The target is a Pel9A-like protein from the fungus Colletotrichum, containing a right-handed beta-helix domain. The site is a patch of strands and loops where hydrophobic side chains lie beside acidic ones. The binder is a nanobody of 124 residues.

Target sequence: MIPSKSSPPPLALLALLLSGAYHTTARDIFVSPAGTGTGTLDAPYGSIQSAVGAAVAGDTIFLRGGTYAPTANIQIAKSGTRTQPITARAYPGEKVIVDGENMPGLTNGPYGIYARDASHNTYANISTHDNYETGFQLEGASSNNTVANLDSYRNRDPRKNGESADGFACKSGSGEGNVLRNARLWDNVDDGLDLFMFGSAVVLEEVYAWGNG

Starting nanobody: QVQLQESGGGLVQAGGSLRLSCATSTHILSLYAVAWFRQAPGKEREFVAVLKIKSDKTDYANSVKNRFTISRDNAKNTVYLQMNSLKPEDTAVYYCAAQPPKYKGISGIANLNWGQGTQVTVSS

Modelled complex:
């Protein structure tokens, strides 16, 4: 009787390691307002920007509950694919707030959450407020994105008297398949919703705007 | 409603240049912004460039940045798209679009005024 070893052969182990490096295996990336780690559940990133930088197609960024107060806007140029989107969302049952009060004004890209030339991404269950200019903006060659369950409010433009301080914007660009679903956009200095020079349809479902402009 | 008429399209070799014109029926200073879009056969309409009239600010699609320049001549009520270093993938019908001064509240939805388009064909 040959002794049973349950260990995989050396080639199988090497294949698993190499497969993990080049396949878009869905990963969970974690962020917490107090995080100091490298994006695991037990050691989350401390900034949303770090998680965006690490994400690749098929990954999910889970934002743990609490208030994020970034000192620079959140810039997104990463894309998923049709079958492997990138998802950024609140961890189930937790409330995520992005407070833009401490962002520098117009110095490195106004807008709290700013996605430009970014496609096949899903953003869900985020509240954002007091950003310089728009709270959440899609821009450029951006297609097949979903923004769901968004609260965006009290956004302002102290340098331009409110010309760009929207709740949600999808601007200066084109791309089919973008959806804003279940959004509340209020008390923004300019618009609740702004589609300035976006040359493709944007699907709006249950979007509510009040007290803007 | 403002009416827009594009002109200046045609056939050009790769590496060549064309300048498109977008004539507006109203004084250009009454507009908030003018933009160029393009649509290749079988593809969706694609943003190319925008000019905000009052501020003179411009923005470009990354695919055309540093090759295309949007500009205007107020006396002629005309916006231009200077296209340099043309590539076969620039082949499309080019449209200009205008946005009037924005409205309070929800804005931008269904408010673009479009021209009829001009064909640009870039041969290899």
């Amino acid at each position: 009787m040959i002794p049973s070893k349950s260990s995989p052969p050396p080639l199988a182990l090497l294949a698993l390691l190499l497969s993990g490096a080049y396949h878009t295996t869905a990963r969970d990336i974690f962020v917490s307002p107090a995080g100091t780690g490298t994006g695991t559940l037990d050691a989350p990133y401390g900034s949303i920007q770090s998680a965006v930088g690490a994400a690749v197609a098929g990954d999910t960024i889970f934002l743990r509950g609490g208030t994020y107060a970034p000192t620079a806007n959140i810039q997104i140029a990463k894309s998923g694919t049709r079958t492997q989107p990138i998802t950024a969302r609140a961890y189930p049952g937790e409330k995520v707030i992005v407070d833009g009060e401490n962002m520098p004004g117009l110095t490195n890209g106004p807008y709290g959450i700013y996605a430009r030339d970014a496609s096949h991404n899903t953003y869900a269950n985020i509240s954002t407020h007091d950003n310089y200019e728009t709270g959440f903006q899609l821009e450029g060659a951006s297609s097949n994105n979903t923004v769901a369950n968004l609260d965006s409010y009290r956004n302002r433009d102290p340098r331009k008297n409110g010309e760009s301080a929207d709740g949600f914007a999808c601007k200066s660009g084109s791309g089919e398949g973008n959806v804003l679903r279940n959004a509340r956009l209020w008390d923004n200095v300019d618009d609740g919703l702004d589609l300035f020079m976006f040359g493709s349809a944007v699907v709006l479902e249950e979007v509510y705007a009040w007290g803007n402009g | 409603q403002v009416q827009l008429q594009e002109s200046g399209g045609g056939l050009v070799q790769a590496g060549g240049s064309l300048r498109l014109s977008c004539a507006t029926s109203t004084h250009i200073l009454s507009l908030y912004a003018v933009a160029w879009f393009r649509q290749a056969p079988g593809k969706e309409r694609e943003f190319v460039a925008v000019l905000k009239i009052k501020s003179d600010k411009t923005d470009y699609a990354n695919s055309v940045k540093n090759r295309f320049t949007i500009s205007r001549d107020n006396a002629k009520n005309t916006v231009y798209l200077q296209m340099n270093s043309l590539k076969p993938e620039d082949t499309a019908v080019y449209y200009c679009a205008a946005q009037p001064p924005k409205y309070k509240g929800i804005s931008g939805i269904a408010n673009l005024n479009w021209g009829q388009g001009t064909q640009v064909t870039v041969s290899s």

Residues are numbered sequentially along each chain, not by an antibody scheme. All structures and binding changes here are computed predictions, not laboratory measurements.

At the outset, the nanobody's three binding loops, CDR1 to CDR3, gather around target Phe196 and Met197, with framework residues adding contacts nearby. Each trial modifies the best design so far, called the current lead, and is compared with it.

What happens with A35W, in CDR1? The predicted effect is strongly negative. The binder's small Ala35 rests against target Met197, whereas the tryptophan variant cannot be placed reliably on the target. The large indole ring probably has no room here. The starting design remains the current lead.

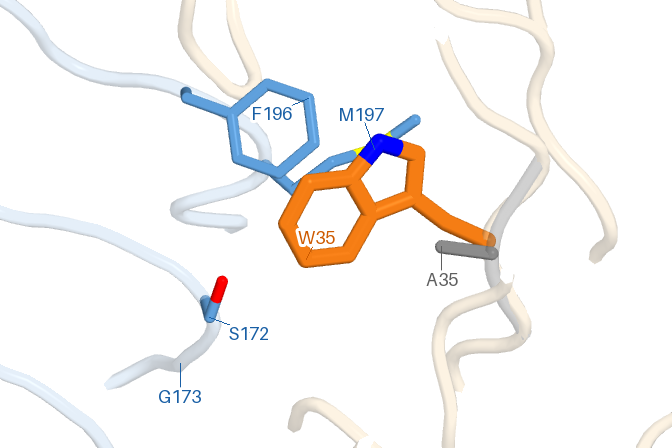
A35W laid onto the earlier pose near target Phe196 and Met197, with the old side chain gray, the new one orange and target residues blue. Throughout, dashed lines are the polar contacts of just the one model drawn; the discussion ignores those that don't recur across predictions.

How does L112I, in CDR3, fare? It ranks higher and becomes the current lead. Both leucine and isoleucine contact target Met197, but other contacts change. Binder Gln99 gains a hydrogen bond to the Met197 backbone, binder Lys102 gains a salt bridge to target Asp194, and binder Lys65 no longer sits near the like-charged target Arg116. Moving the side chain's branch point may let the loop settle more favorably.

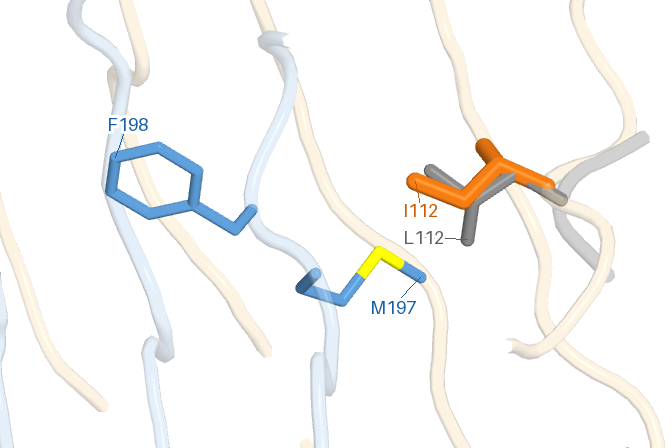
L112I beside target Met197 and Phe198.

What does K102L do in CDR3? The modelled interaction gets much weaker, and the mutation is dropped. Binder Lys102 forms salt bridges with target Asp191 and Asp194, and with leucine no dependable pose emerges. A hydrocarbon side chain cannot pair with carboxylates, which likely explains the loss.

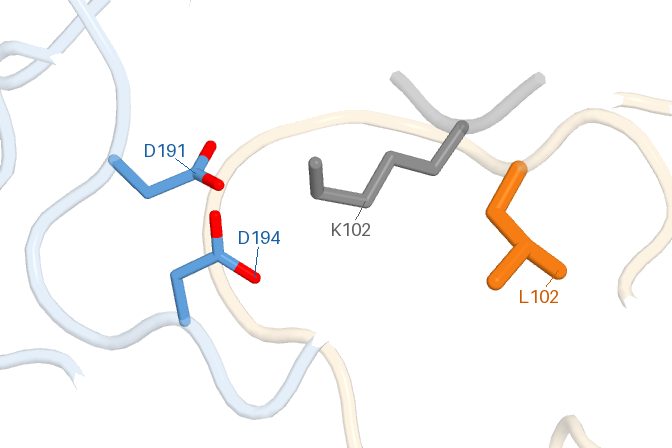
K102L with target Asp191 and Asp194.

What comes of Q99D/I112L, both in CDR3? The pair ranks lower, so the current lead stays. Binder Gln99 lies against target Phe196 and hydrogen-bonds to the Met197 backbone, while the shorter, charged aspartate only grazes Met197. Binder Leu112 still contacts Met197, but it reverses the earlier favorable mutation, so the loss cannot be assigned to Asp99 alone.

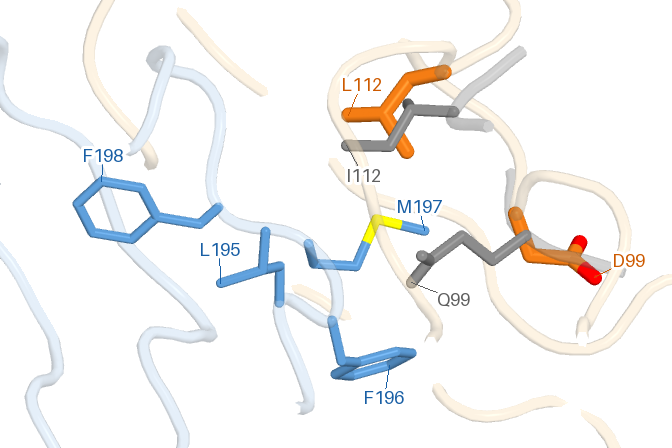
Q99D/I112L beside target Leu195, Phe196, Met197 and Phe198.

How does the design respond to A97Y, at the base of CDR3? There is a large predicted loss. Binder Ala97 makes only slight contact with target Met197, and the tyrosine variant has no reliable placement. A light contact need not mean spare room, and the ring probably crowds its surroundings. Alanine stays.

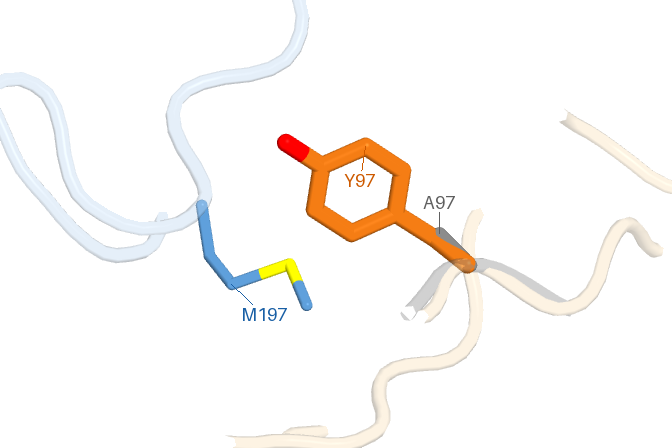
A97Y laid onto the earlier pose near target Met197.

What about reversing a charge in CDR2 with D59K? This is expected to enhance affinity, and the variant becomes the current lead. Binder Asp59 forms a salt bridge with target Arg116 but also sits near the like-charged Glu139. Lysine gives up that bridge, lies along Glu139 and pairs with it instead. Turning a repulsion into an attraction seems to outweigh the lost partner.

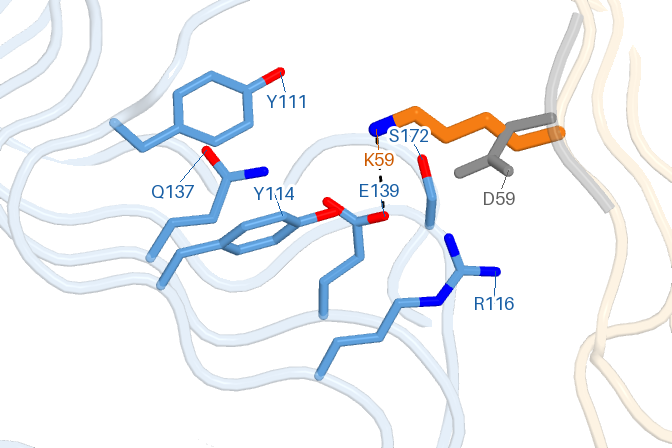
D59K among target Tyr114, Arg116, Glu139 and their neighbors.

What is the effect of K102Y in CDR3? It ranks far lower and is not kept. In the current lead, binder Lys102 bridges to target Asp190, Asp191 and Asp194, despite the nearby positive charge of target Lys171. The tyrosine variant yields no trustworthy pose. Together with the leucine result, this suggests that the acidic cluster favors a positive charge, which neither bulk nor a hydroxyl replaces.

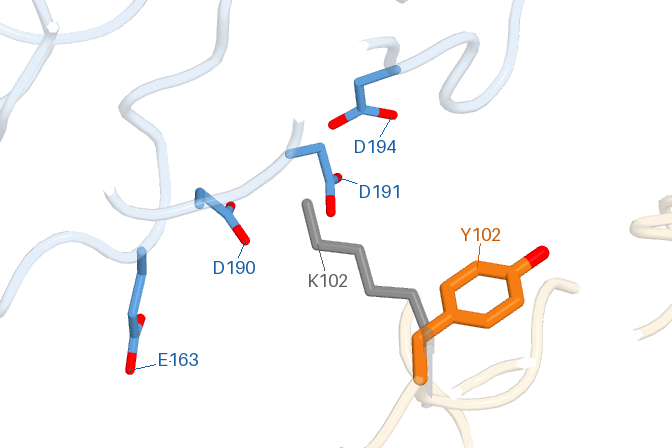
K102Y laid onto the earlier pose near target Glu163, Asp190, Asp191 and Asp194.

Where does A33F/I109Y, spanning CDR1 and CDR3, lead? The predicted effect is sharply negative, leaving the current lead unchanged. Binder Ala33 touches target Phe196, and binder Ile109 touches target Leu195. With aromatic rings at both positions, the binding mode becomes uncertain. Crowding is plausible, but either mutation or both could be responsible.

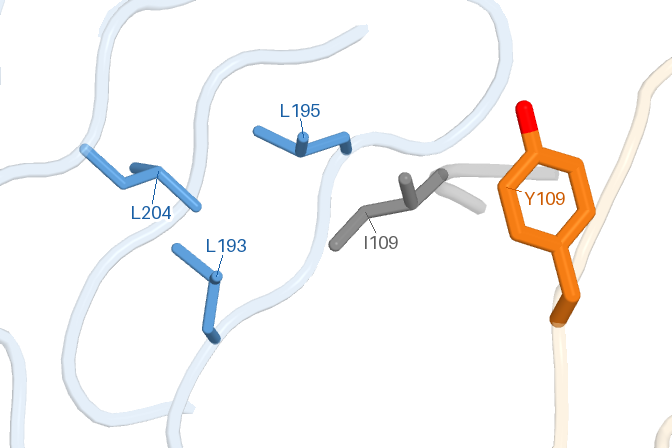
I109Y laid onto the earlier pose near target Leu193, Leu195 and Leu204.

What follows from S107D/G108S in CDR3? The ranking is essentially unchanged, and the current lead is retained. Binder Ser107 shares a backbone hydrogen bond with target Leu195, whereas Asp107 holds no consistent contact. Binder Gly108 brushes target Leu195 and Phe196, and Ser108 does likewise while also grazing Asp194. This stretch appears fairly tolerant, although opposing effects could be cancelling.

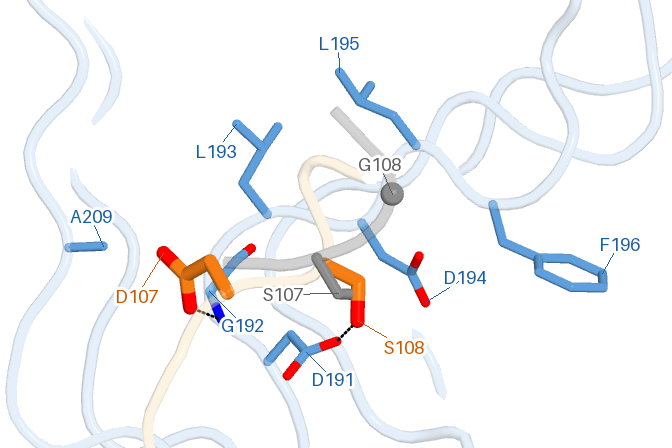
S107D/G108S near target Asp194, Leu195, Phe196 and surrounding residues.

How does V50I, in CDR2, turn out? It is expected to reduce affinity greatly and is set aside. Binder Val50 contacts target Phe196, and isoleucine reaches Met197 as well. However, the pose shifts: binder Lys52 loses its contact with Phe196, and binder Lys57 loses a hydrogen bond to target Asn108. Isoleucine's particular shape may make the added local contact costly elsewhere.

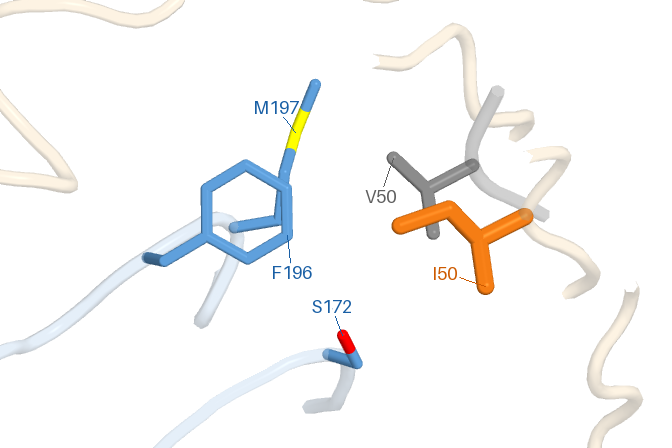
V50I with target Ser172, Phe196 and Met197.

What does A35I do in CDR1? The modelled interaction weakens greatly, so alanine remains. Binder Ala35 fits against target Met197, but the isoleucine variant finds no convincing pose. Isoleucine is much smaller than the tryptophan tried earlier, which suggests that the space here is very tight.

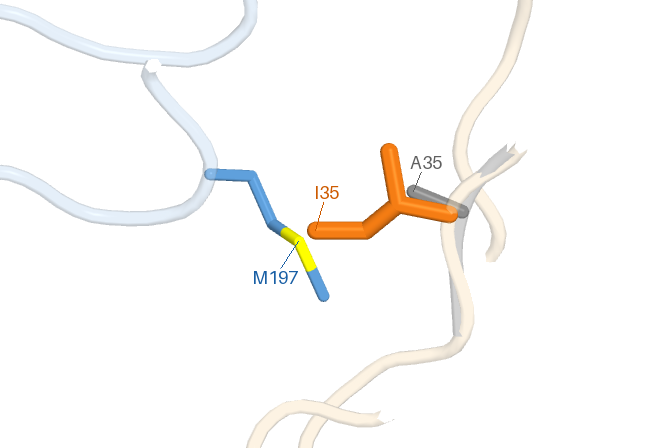
A35I laid onto the earlier pose near target Met197.

And A35L/G105N, in CDR1 and CDR3? A large predicted loss results, and neither mutation is carried forward. In the current lead, binder Ala35 meets target Met197, and binder Gly105 skims target Asp190 and Asp191. The variant cannot be positioned with confidence. That fits the other enlargements at position 35, but the asparagine's own effect is unknown.

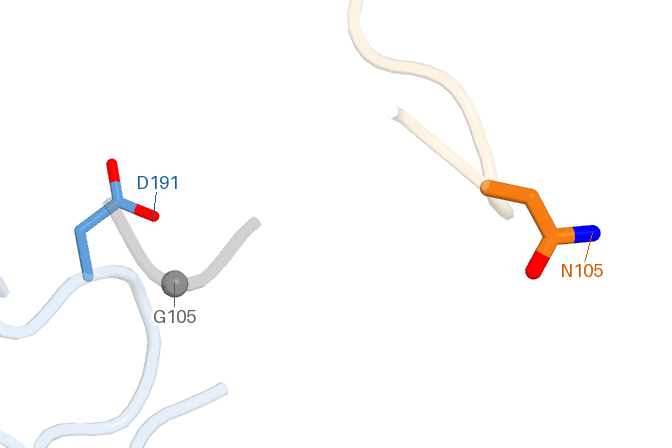
G105N laid onto the earlier pose near target Asp191.

What happens with Q99S/I106A in CDR3? The variant ranks far below the current lead and is discarded. Binder Gln99 lies against target Phe196, and binder Ile106 against target Leu193. With both shortened, the pose is no longer well defined. Lost hydrophobic contact is a likely cause, though this trial cannot separate the mutations.

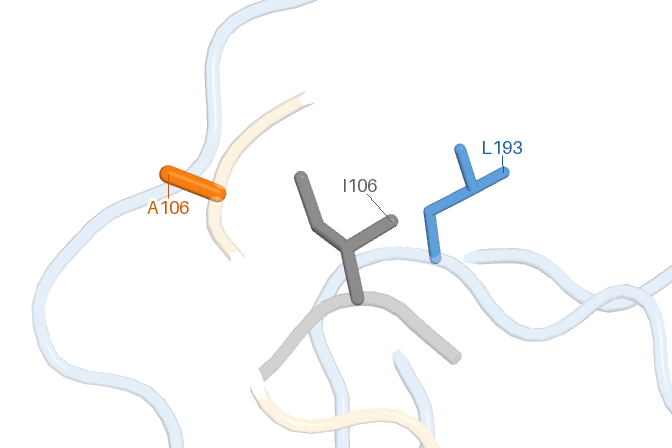
I106A laid onto the earlier pose near target Leu193.

How does V50L/I109V, in CDR2 and CDR3, compare? It brings a large predicted gain and becomes the current lead. Binder Leu50 extends valine's contact with target Phe196 to Met197. Binder Val109 only brushes target Leu195 and Ala201, where isoleucine sat firmly against Leu195. Meanwhile, binder Gln99 gains a hydrogen bond to the Leu195 backbone, and binder Ile106 now meets target Val207 and Ala209. Binder Tyr60 loses its backbone hydrogen bond to target Arg116.

Isoleucine at position 50 also reached Met197, so that contact alone cannot explain the gain. Leucine branches farther from the backbone and may fit better, or the smaller Val109 may let CDR3 reseat. Neither mutation is tested alone.

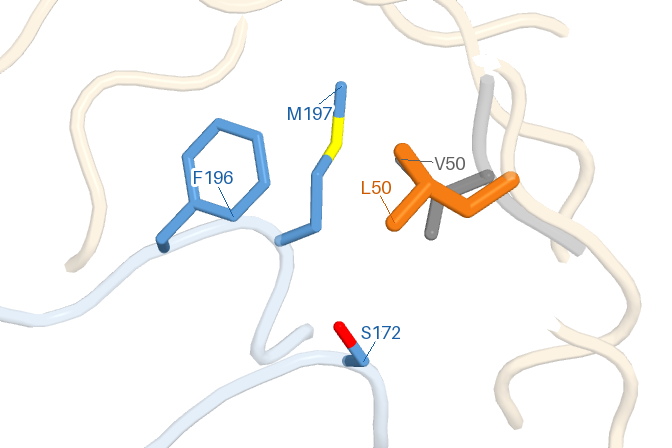
V50L with target Ser172, Phe196 and Met197.

What does I106A do on its own in CDR3? Its predicted effect is strongly negative, and isoleucine is kept. Binder Ile106 rests on target Val207 and Ala209, and the alanine variant has no credible pose. A methyl group probably cannot cover this hydrophobic patch, which marks Ile106 as a likely anchor.

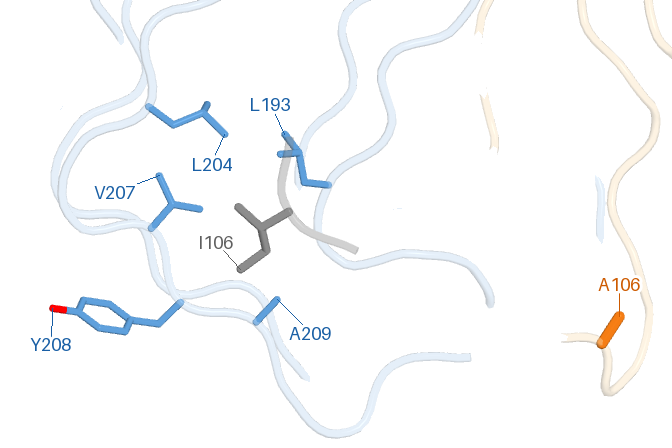
I106A laid onto the earlier pose near target Leu193, Val207, Ala209 and their neighbors.

The best design overall carries V50L/D59K/I109V/L112I. It ranks far higher than the start, and its interface is predicted with confidence.

Final nanobody: QVQLQESGGGLVQAGGSLRLSCATSTHILSLYAVAWFRQAPGKEREFVALLKIKSDKTKYANSVKNRFTISRDNAKNTVYLQMNSLKPEDTAVYYCAAQPPKYKGISGVANINWGQGTQVTVSS

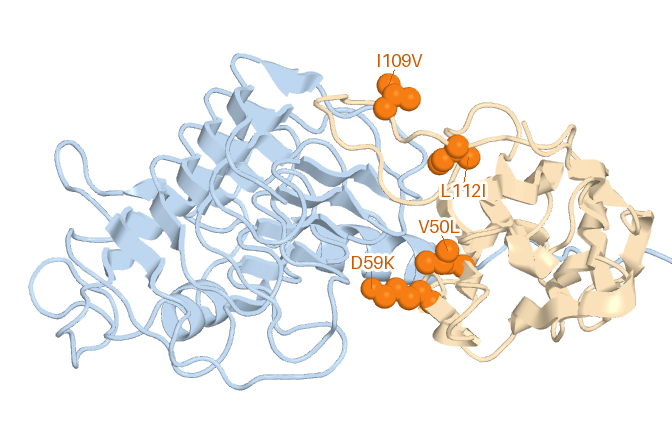
The final complex, with the target pale blue, the binder pale orange and the side chains that differ from the start as orange spheres.

The predictions favor a close fit around target Phe196 and Met197. Binder Tyr32, Ala33, Ala35, Phe37, Leu50, Lys52 and Ile112 supply it, while Gln99 adds hydrogen bonds to the target backbone. Shape matters within this core: isoleucine is preferred to leucine at 112, and leucine at 50 is favored when paired with valine at 109. Binder position 106 is best served by a sizeable hydrophobic side chain against target Val207 and Ala209.

Around the core, the predictions favor positive charges facing the target's acids, with binder Lys59 at Glu139 and binder Lys102 at Asp166, Asp190 and Asp194. They argue against enlarging binder Ala35 or Ala97, placing aromatic rings at both 33 and 109, swapping Val50 for isoleucine, removing the charge at 102, or trimming Ile106.